Student: How does a nanobody grip a site where exposed strands mix aromatic side chains with polar groups and backbone that need hydrogen-bond partners? The target is a YmaF family protein from Eubacteriales.

Target sequence: MYARNKQPDHDQRPHVHEYRNETSVDDRHRHRMEGITGPVVQVGNSHIHYLCGSTSFDDGHRHFYTDYTGPARYSRDDSHFHEYNGYVAHAGDPLHVHKYHDKTGPAIYSHFY

Starting nanobody: QVQLQESGGGLVQPGGSLRLSCAASGRTLSDYDASWFRQAPGKEREFVAVAFRIGGATFYADSVQGRFTVSRDDAKNTVYLQMNSLKPEDTAVYYCAINRRTRSGPQIFYWGQGTQVTVSA

In silico complex, binder last:
């Protein structure tokens, strides 16, 4: 039966997350993705973050990416993380893509964010 | 077939402003995130700004935060980049791009031809 379908997002402070992952192996190589997310983007009763950047330089090229995370996933200690998954943009010779799927580190609460 | 046409580039003095436009045809802009990238001579193309299709959110590269503003007018199928307080290091060809994130497929970026911005010292 239905539980309540609304859980307020309880971390409303400005923050970002670090992310770091390796892409799938495609065309006999892979790349690292790493960076800091964009700030909180409110979506309904939750929030997400944007990832933007370029992969590591491997096999003579990089791939661009833009993505959103999923909503906050809270742990018992009220820390949270976000899952993200997708594909990088086409690049390389021959032209190809890589897949990624990982989760962010914990929230970083800086007066700068 | 999608086409993106940038306009509004030119020569400007440091501290000046320019407004770039990117008119999309062949695809409905409201279905896509819309981004600006730039490429200076001898450098790799780099991200500048994005206007997301959902939530009205925007995101900027650190080097332009506070000086540039991206916006979109989905009714006119056009995305804009307002560039204020321009510096010589902003000199580059500026490219408009659109993409749609999907959960299960590759991101496909569609790129414009670029418009030159030159900030002369």

Tutor: It has to cover the rings while satisfying the polar groups. All structures and binding effects here are computed, with no experimental test. Numbering runs sequentially along each chain, without an antibody scheme.

Student: Binder Q107, in CDR3, hydrogen-bonds to target T66 and the backbone of T66 and Y87. Does Q107->I make a stronger or weaker binder?

Tutor: Neither; predicted binding is comparable, so the start remains the working design. Isoleucine packs on T66, and binder S104 gains a backbone hydrogen bond to target Y87, perhaps offsetting the lost bonds.

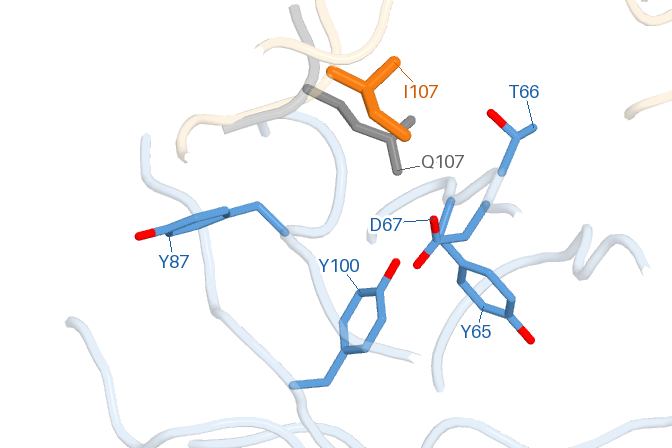
Q107->I near target T66 and Y87, with the old side chain gray, the new one orange and target residues blue. Only one of the repeated predictions is pictured each time, with dashes for its possible hydrogen bonds; only those that persist from model to model count as bonds in the text.

Student: Binder F52, in CDR2, rests against target Y50. What do you anticipate from F52->Y?

Tutor: A predicted decline. The mutant has no reliable pose, so the cause is uncertain, but there may be no room for a hydroxyl.

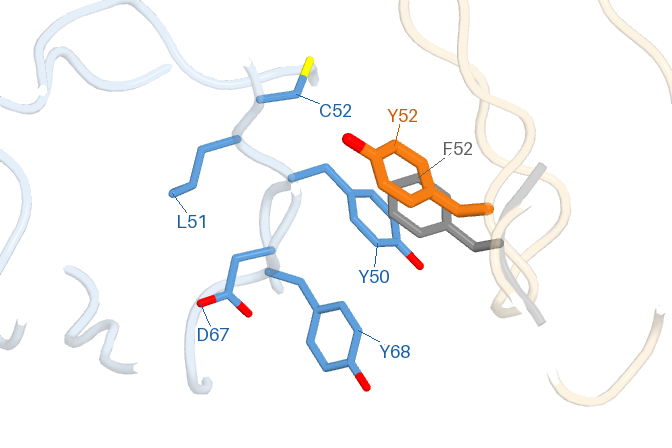
F52->Y near target Y50, C52 and Y68.

Student: Binder F59, also in CDR2, lies over target T37, G38 and C52. Is F59->Y predicted to strengthen or weaken binding?

Tutor: Neither, so F59 stays. Tyrosine still covers G38 and C52 and hydrogen-bonds to target I36's backbone, which may only repay the cost of taking the hydroxyl out of water.

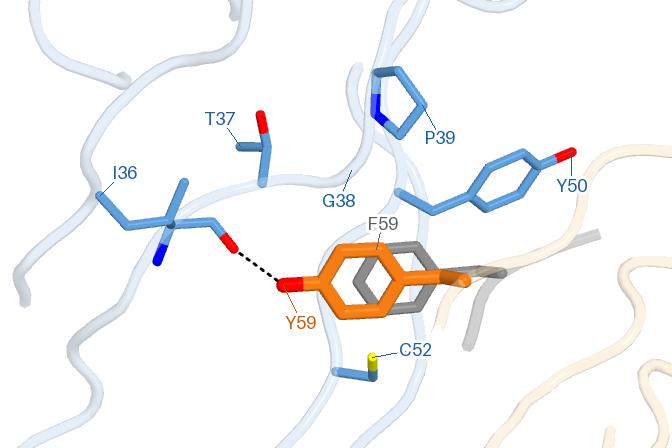
F59->Y near target I36, G38 and C52.

Student: Binder N99, in CDR3, hydrogen-bonds to target T66. Is N99->D a gain, a loss or neutral?

Tutor: A predicted loss, with no dependable pose. Aspartate cannot donate a hydrogen bond, and its charge may be costly to bury.

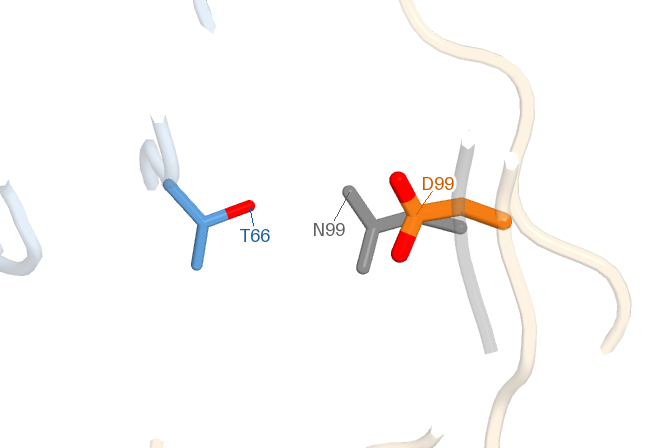
N99->D near target T66.

Student: Binder S104, in CDR3, grazes target Y87. Is S104->A likely to strengthen binding?

Tutor: No, it is predicted neutral, and serine stays. Alanine grazes Y87 too, suggesting the hydroxyl contributes little.

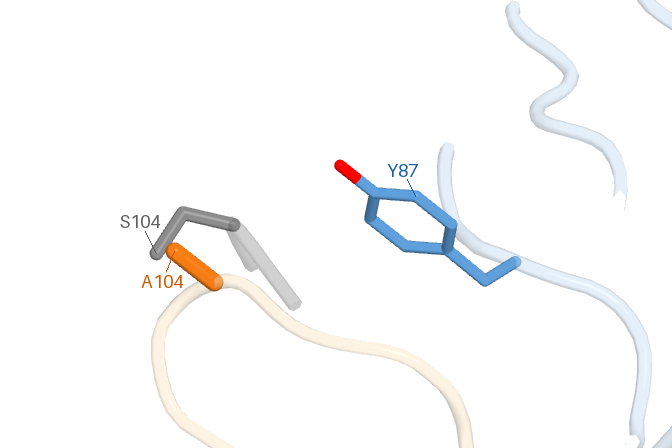
S104->A near target Y87.

Student: Binder S30, in CDR1, has no lasting target contact, while N99 bonds to target T66. Does S30->G with N99->G bind more strongly than the working design?

Tutor: No, it is predicted weaker, and its pose is uncertain. Glycines may loosen the loops, and the side-chain bond to T66 is impossible, but neither edit can be blamed alone.

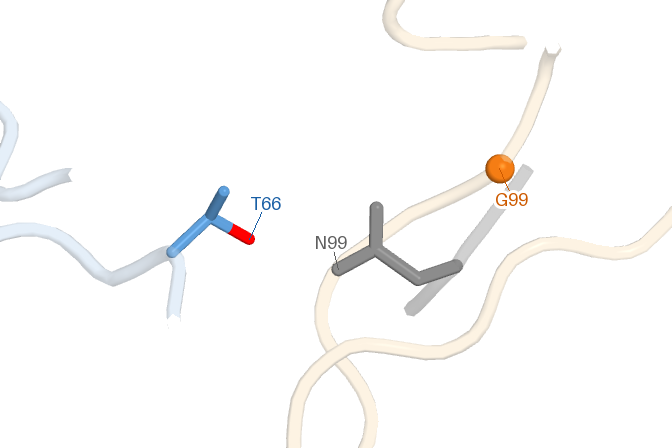
N99->G near target T66.

Student: Binder V50, in CDR2, just brushes target C52. Would you call V50->A stronger or weaker?

Tutor: Stronger, by prediction, and it becomes the working design. Alanine makes no steady contact, but binder I54 now packs on target Y68. The smaller side chain may let CDR2 settle closer.

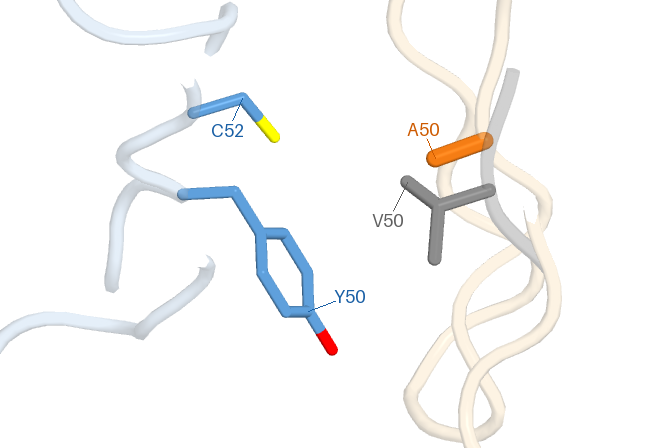
V50->A near target Y50 and C52.

Student: What do you expect if N99->I replaces the binder's hydrogen-bond partner for target T66?

Tutor: Essentially no predicted change, so N99 stays. Isoleucine only skims T66, and binder R101 loses a hydrogen bond to target N85's backbone. Neither bond seems essential in this design.

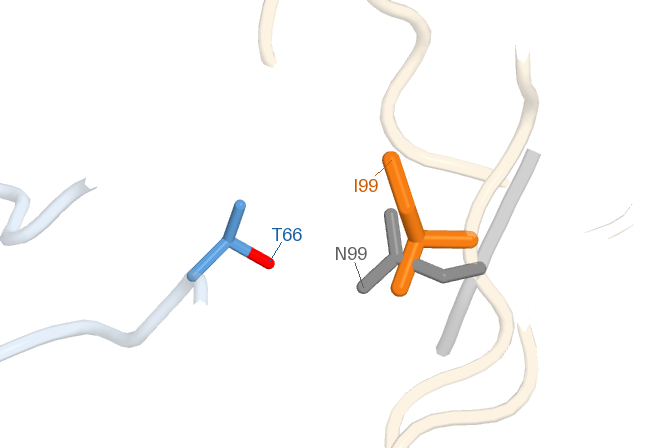
N99->I near target T66.

Student: Binder R53, in CDR2, lightly touches target Y50 and Y68. Does R53->K strengthen or weaken predicted binding?

Tutor: It stays about the same, and arginine is kept. Lysine preserves the charge and a glancing contact with Y50, so little appears to be at stake.

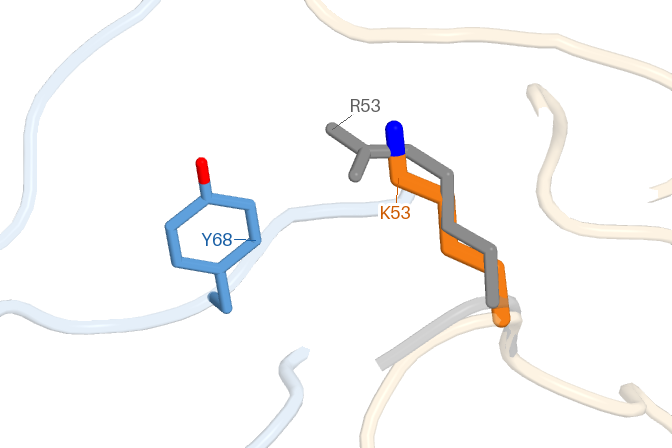
R53->K near target Y68.

Student: Binder Q107 packs on target T66 and hydrogen-bonds to it and to the backbone of T66 and Y87. How would you label Q107->R?

Tutor: A predicted gain, carried into the working design. Arginine keeps the packing and the T66 backbone bond and adds a salt bridge to target D67, the likely benefit. Binder D33 gains a hydrogen bond to target Y68 and binder F47 packs on target F64, although binder N99 loses its bond to T66.

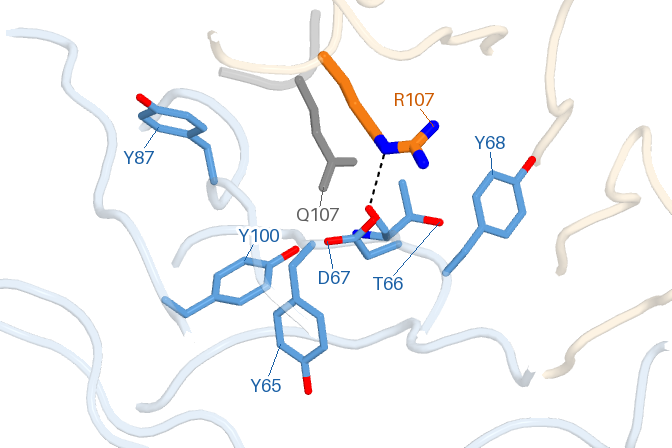
Q107->R near target T66, D67 and Y87.

Student: Binder D33, in CDR1, both packs on and hydrogen-bonds to target Y68. Is D33->F likely to help?

Tutor: No, predicted binding is far weaker, with no trustworthy pose. Phenylalanine cannot make that hydrogen bond and may be too bulky.

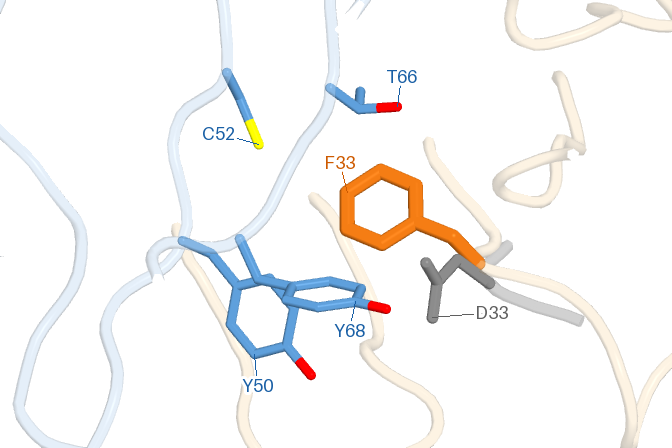
D33->F near target Y50 and Y68.

Student: Binder N99 now only brushes target T66. Is N99->I stronger than the present working design?

Tutor: No, it is predicted far weaker, without a settled pose. The same edit is neutral alongside binder Q107, so perhaps the arrangement with R107 leaves less room for a branched side chain. The contacts alone don't explain it.

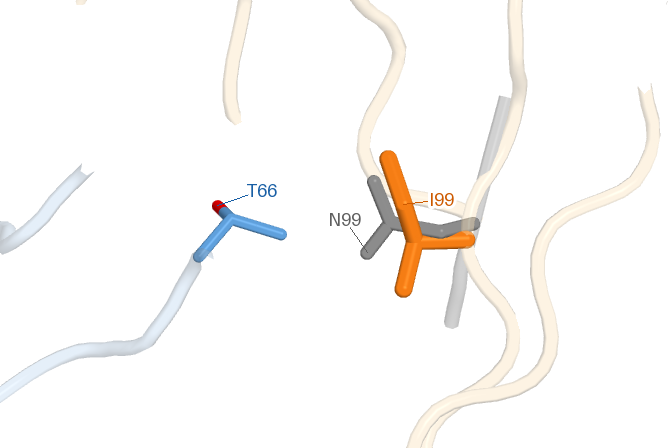
N99->I near target T66.

Student: Binder I54, in CDR2, packs on target Y68 and makes a backbone hydrogen bond to target Y50; binder R107 contacts target T66 and D67. Is I54->L with R107->Q stronger or weaker?

Tutor: Much weaker, in the prediction. Leucine keeps the backbone bond but loses the Y68 packing. Glutamine bonds to T66 and target Y87 but forfeits the salt bridge. Either loss could contribute.

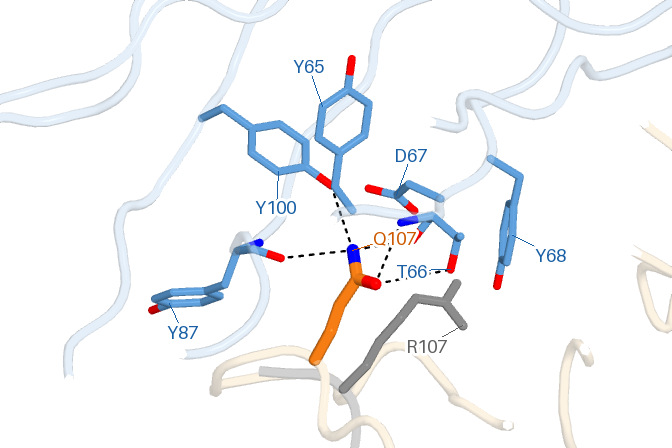
R107->Q near target T66, D67 and Y87.

Student: Binder R53 grazes target Y68, and binder R101, in CDR3, forms a salt bridge with target D67. What do you anticipate from R53->S with R101->I?

Tutor: A predicted decline. Serine has no steady contact, isoleucine packs on Y68, and binder R103 takes up a salt bridge with D67. Binder D33 loses its bond to Y68 and F47 its packing on target F64, so the rearrangement may cost more than it returns. The two edits' shares are unknown.

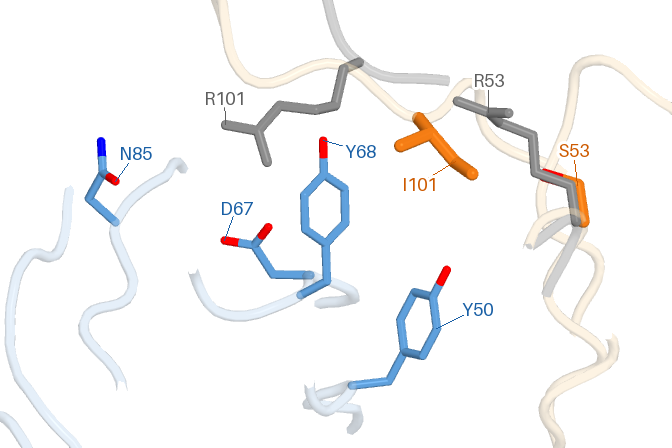
R101->I and R53->S near target Y50, D67 and Y68.

Student: Binder D31, in CDR1, has no stable target contact, and binder F52 packs on target Y50. Is D31->N with F52->G predicted to strengthen or weaken binding?

Tutor: To strengthen it greatly, and both edits join the working design. N31 remains out of contact, and G52 only skims target Y50 and Y68. However, binder A50 and F59 now pack on Y50, and binder R53's backbone bonds to Y68, while I54's backbone bond to Y50 goes. Removing the ring may let CDR2 nestle against the tyrosines, though neither edit is tested alone.

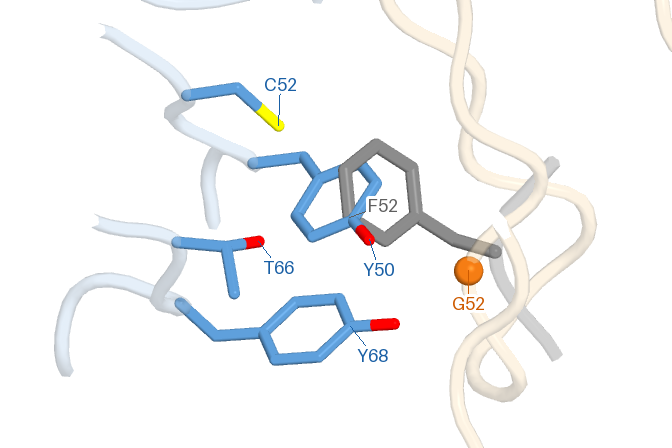
F52->G near target Y50 and Y68.

Student: In CDR2, binder A57 packs on target Y50, and binder F59 covers target T37, G38, Y50, L51 and C52. Is A57->L with F59->M a gain, a loss or neutral?

Tutor: A large predicted loss. Methionine touches the same residues, leucine also reaches target V41 and Y68, and binder E44 meets target F57. Contacts alone don't account for the drop; leucine may crowd the site, or flexible methionine may fit less well than a flat ring.

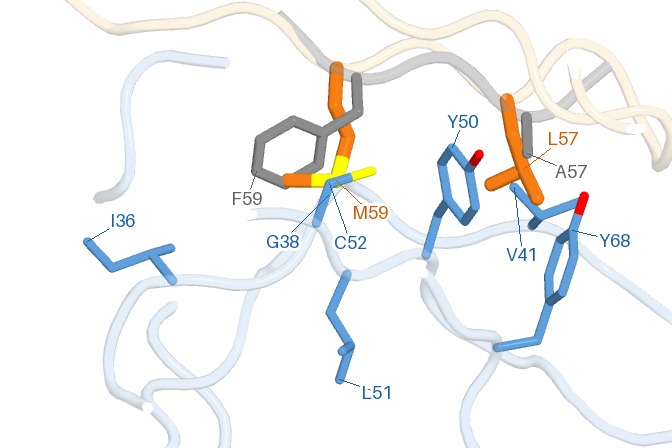
F59->M and A57->L near target V41, Y50, C52 and Y68.

Student: Binder R107 packs on target T66, bonds to its backbone and pairs with target D67. Is R107->Q alone likely to strengthen binding?

Tutor: No, it is predicted to weaken it. Glutamine packs widely, including on target Y65, Y87 and A89, and bonds to target Y100 and the backbone of T66 and Y87. But the salt bridge disappears, and binder F59 slips off target Y50 and L51. This supports the value of the charge pair.

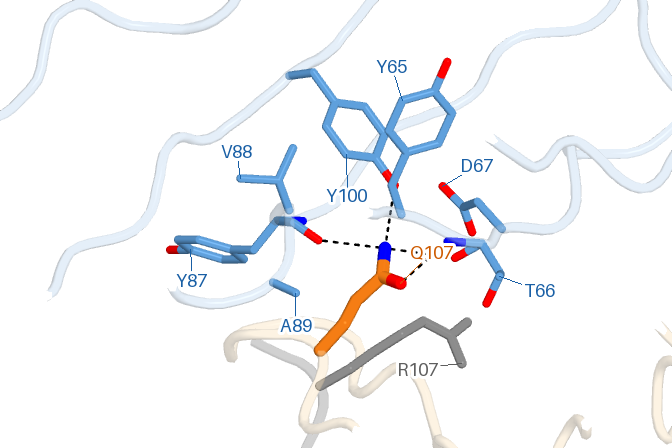
R107->Q near target T66, D67, Y87 and Y100.

Student: Which design is best overall?

Tutor: The one carrying D31->N, V50->A, F52->G and Q107->R. It has a confidently modelled interface and is predicted to bind far better than the start.

Final nanobody: QVQLQESGGGLVQPGGSLRLSCAASGRTLSNYDASWFRQAPGKEREFVAAAGRIGGATFYADSVQGRFTVSRDDAKNTVYLQMNSLKPEDTAVYYCAINRRTRSGPRIFYWGQGTQVTVSA

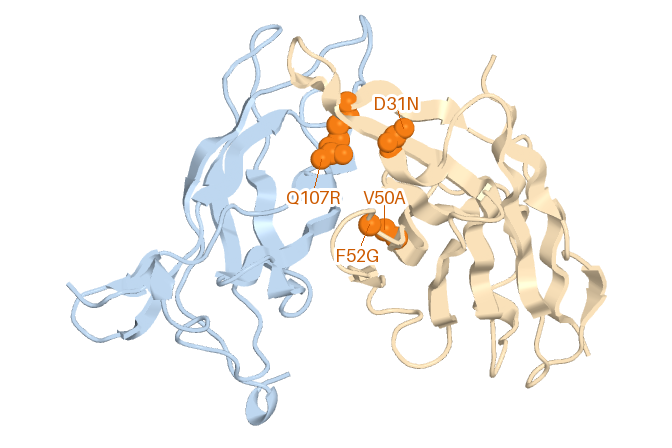
The whole final complex, with the target pale blue, the binder pale orange and side chains that differ from the start as orange spheres.

Student: What does this target want from a binder?

Tutor: The predictions favor small side chains at binder positions 50 and 52, apparently letting CDR2 approach target Y50 and Y68. Around them, binder A57 packs on Y50, D33 and I54 engage Y68, and an aromatic ring at 59 covers target T37, G38 and Y50 through C52. Arginine is favored at binder 107, pairing with target D67 while bonding to T66's backbone. Binder F37, F47 and F109 cover target F64, and P106 meets target Y87 and V97, though these positions go unvaried.

The predictions disfavor phenylalanine at binder 33, tyrosine at 52, and leucine at 57 combined with methionine at 59. Asparagine is the safest choice at 99, where aspartate fares worse and isoleucine is poorly tolerated alongside R107. Extra contacts alone do not ensure better predicted binding.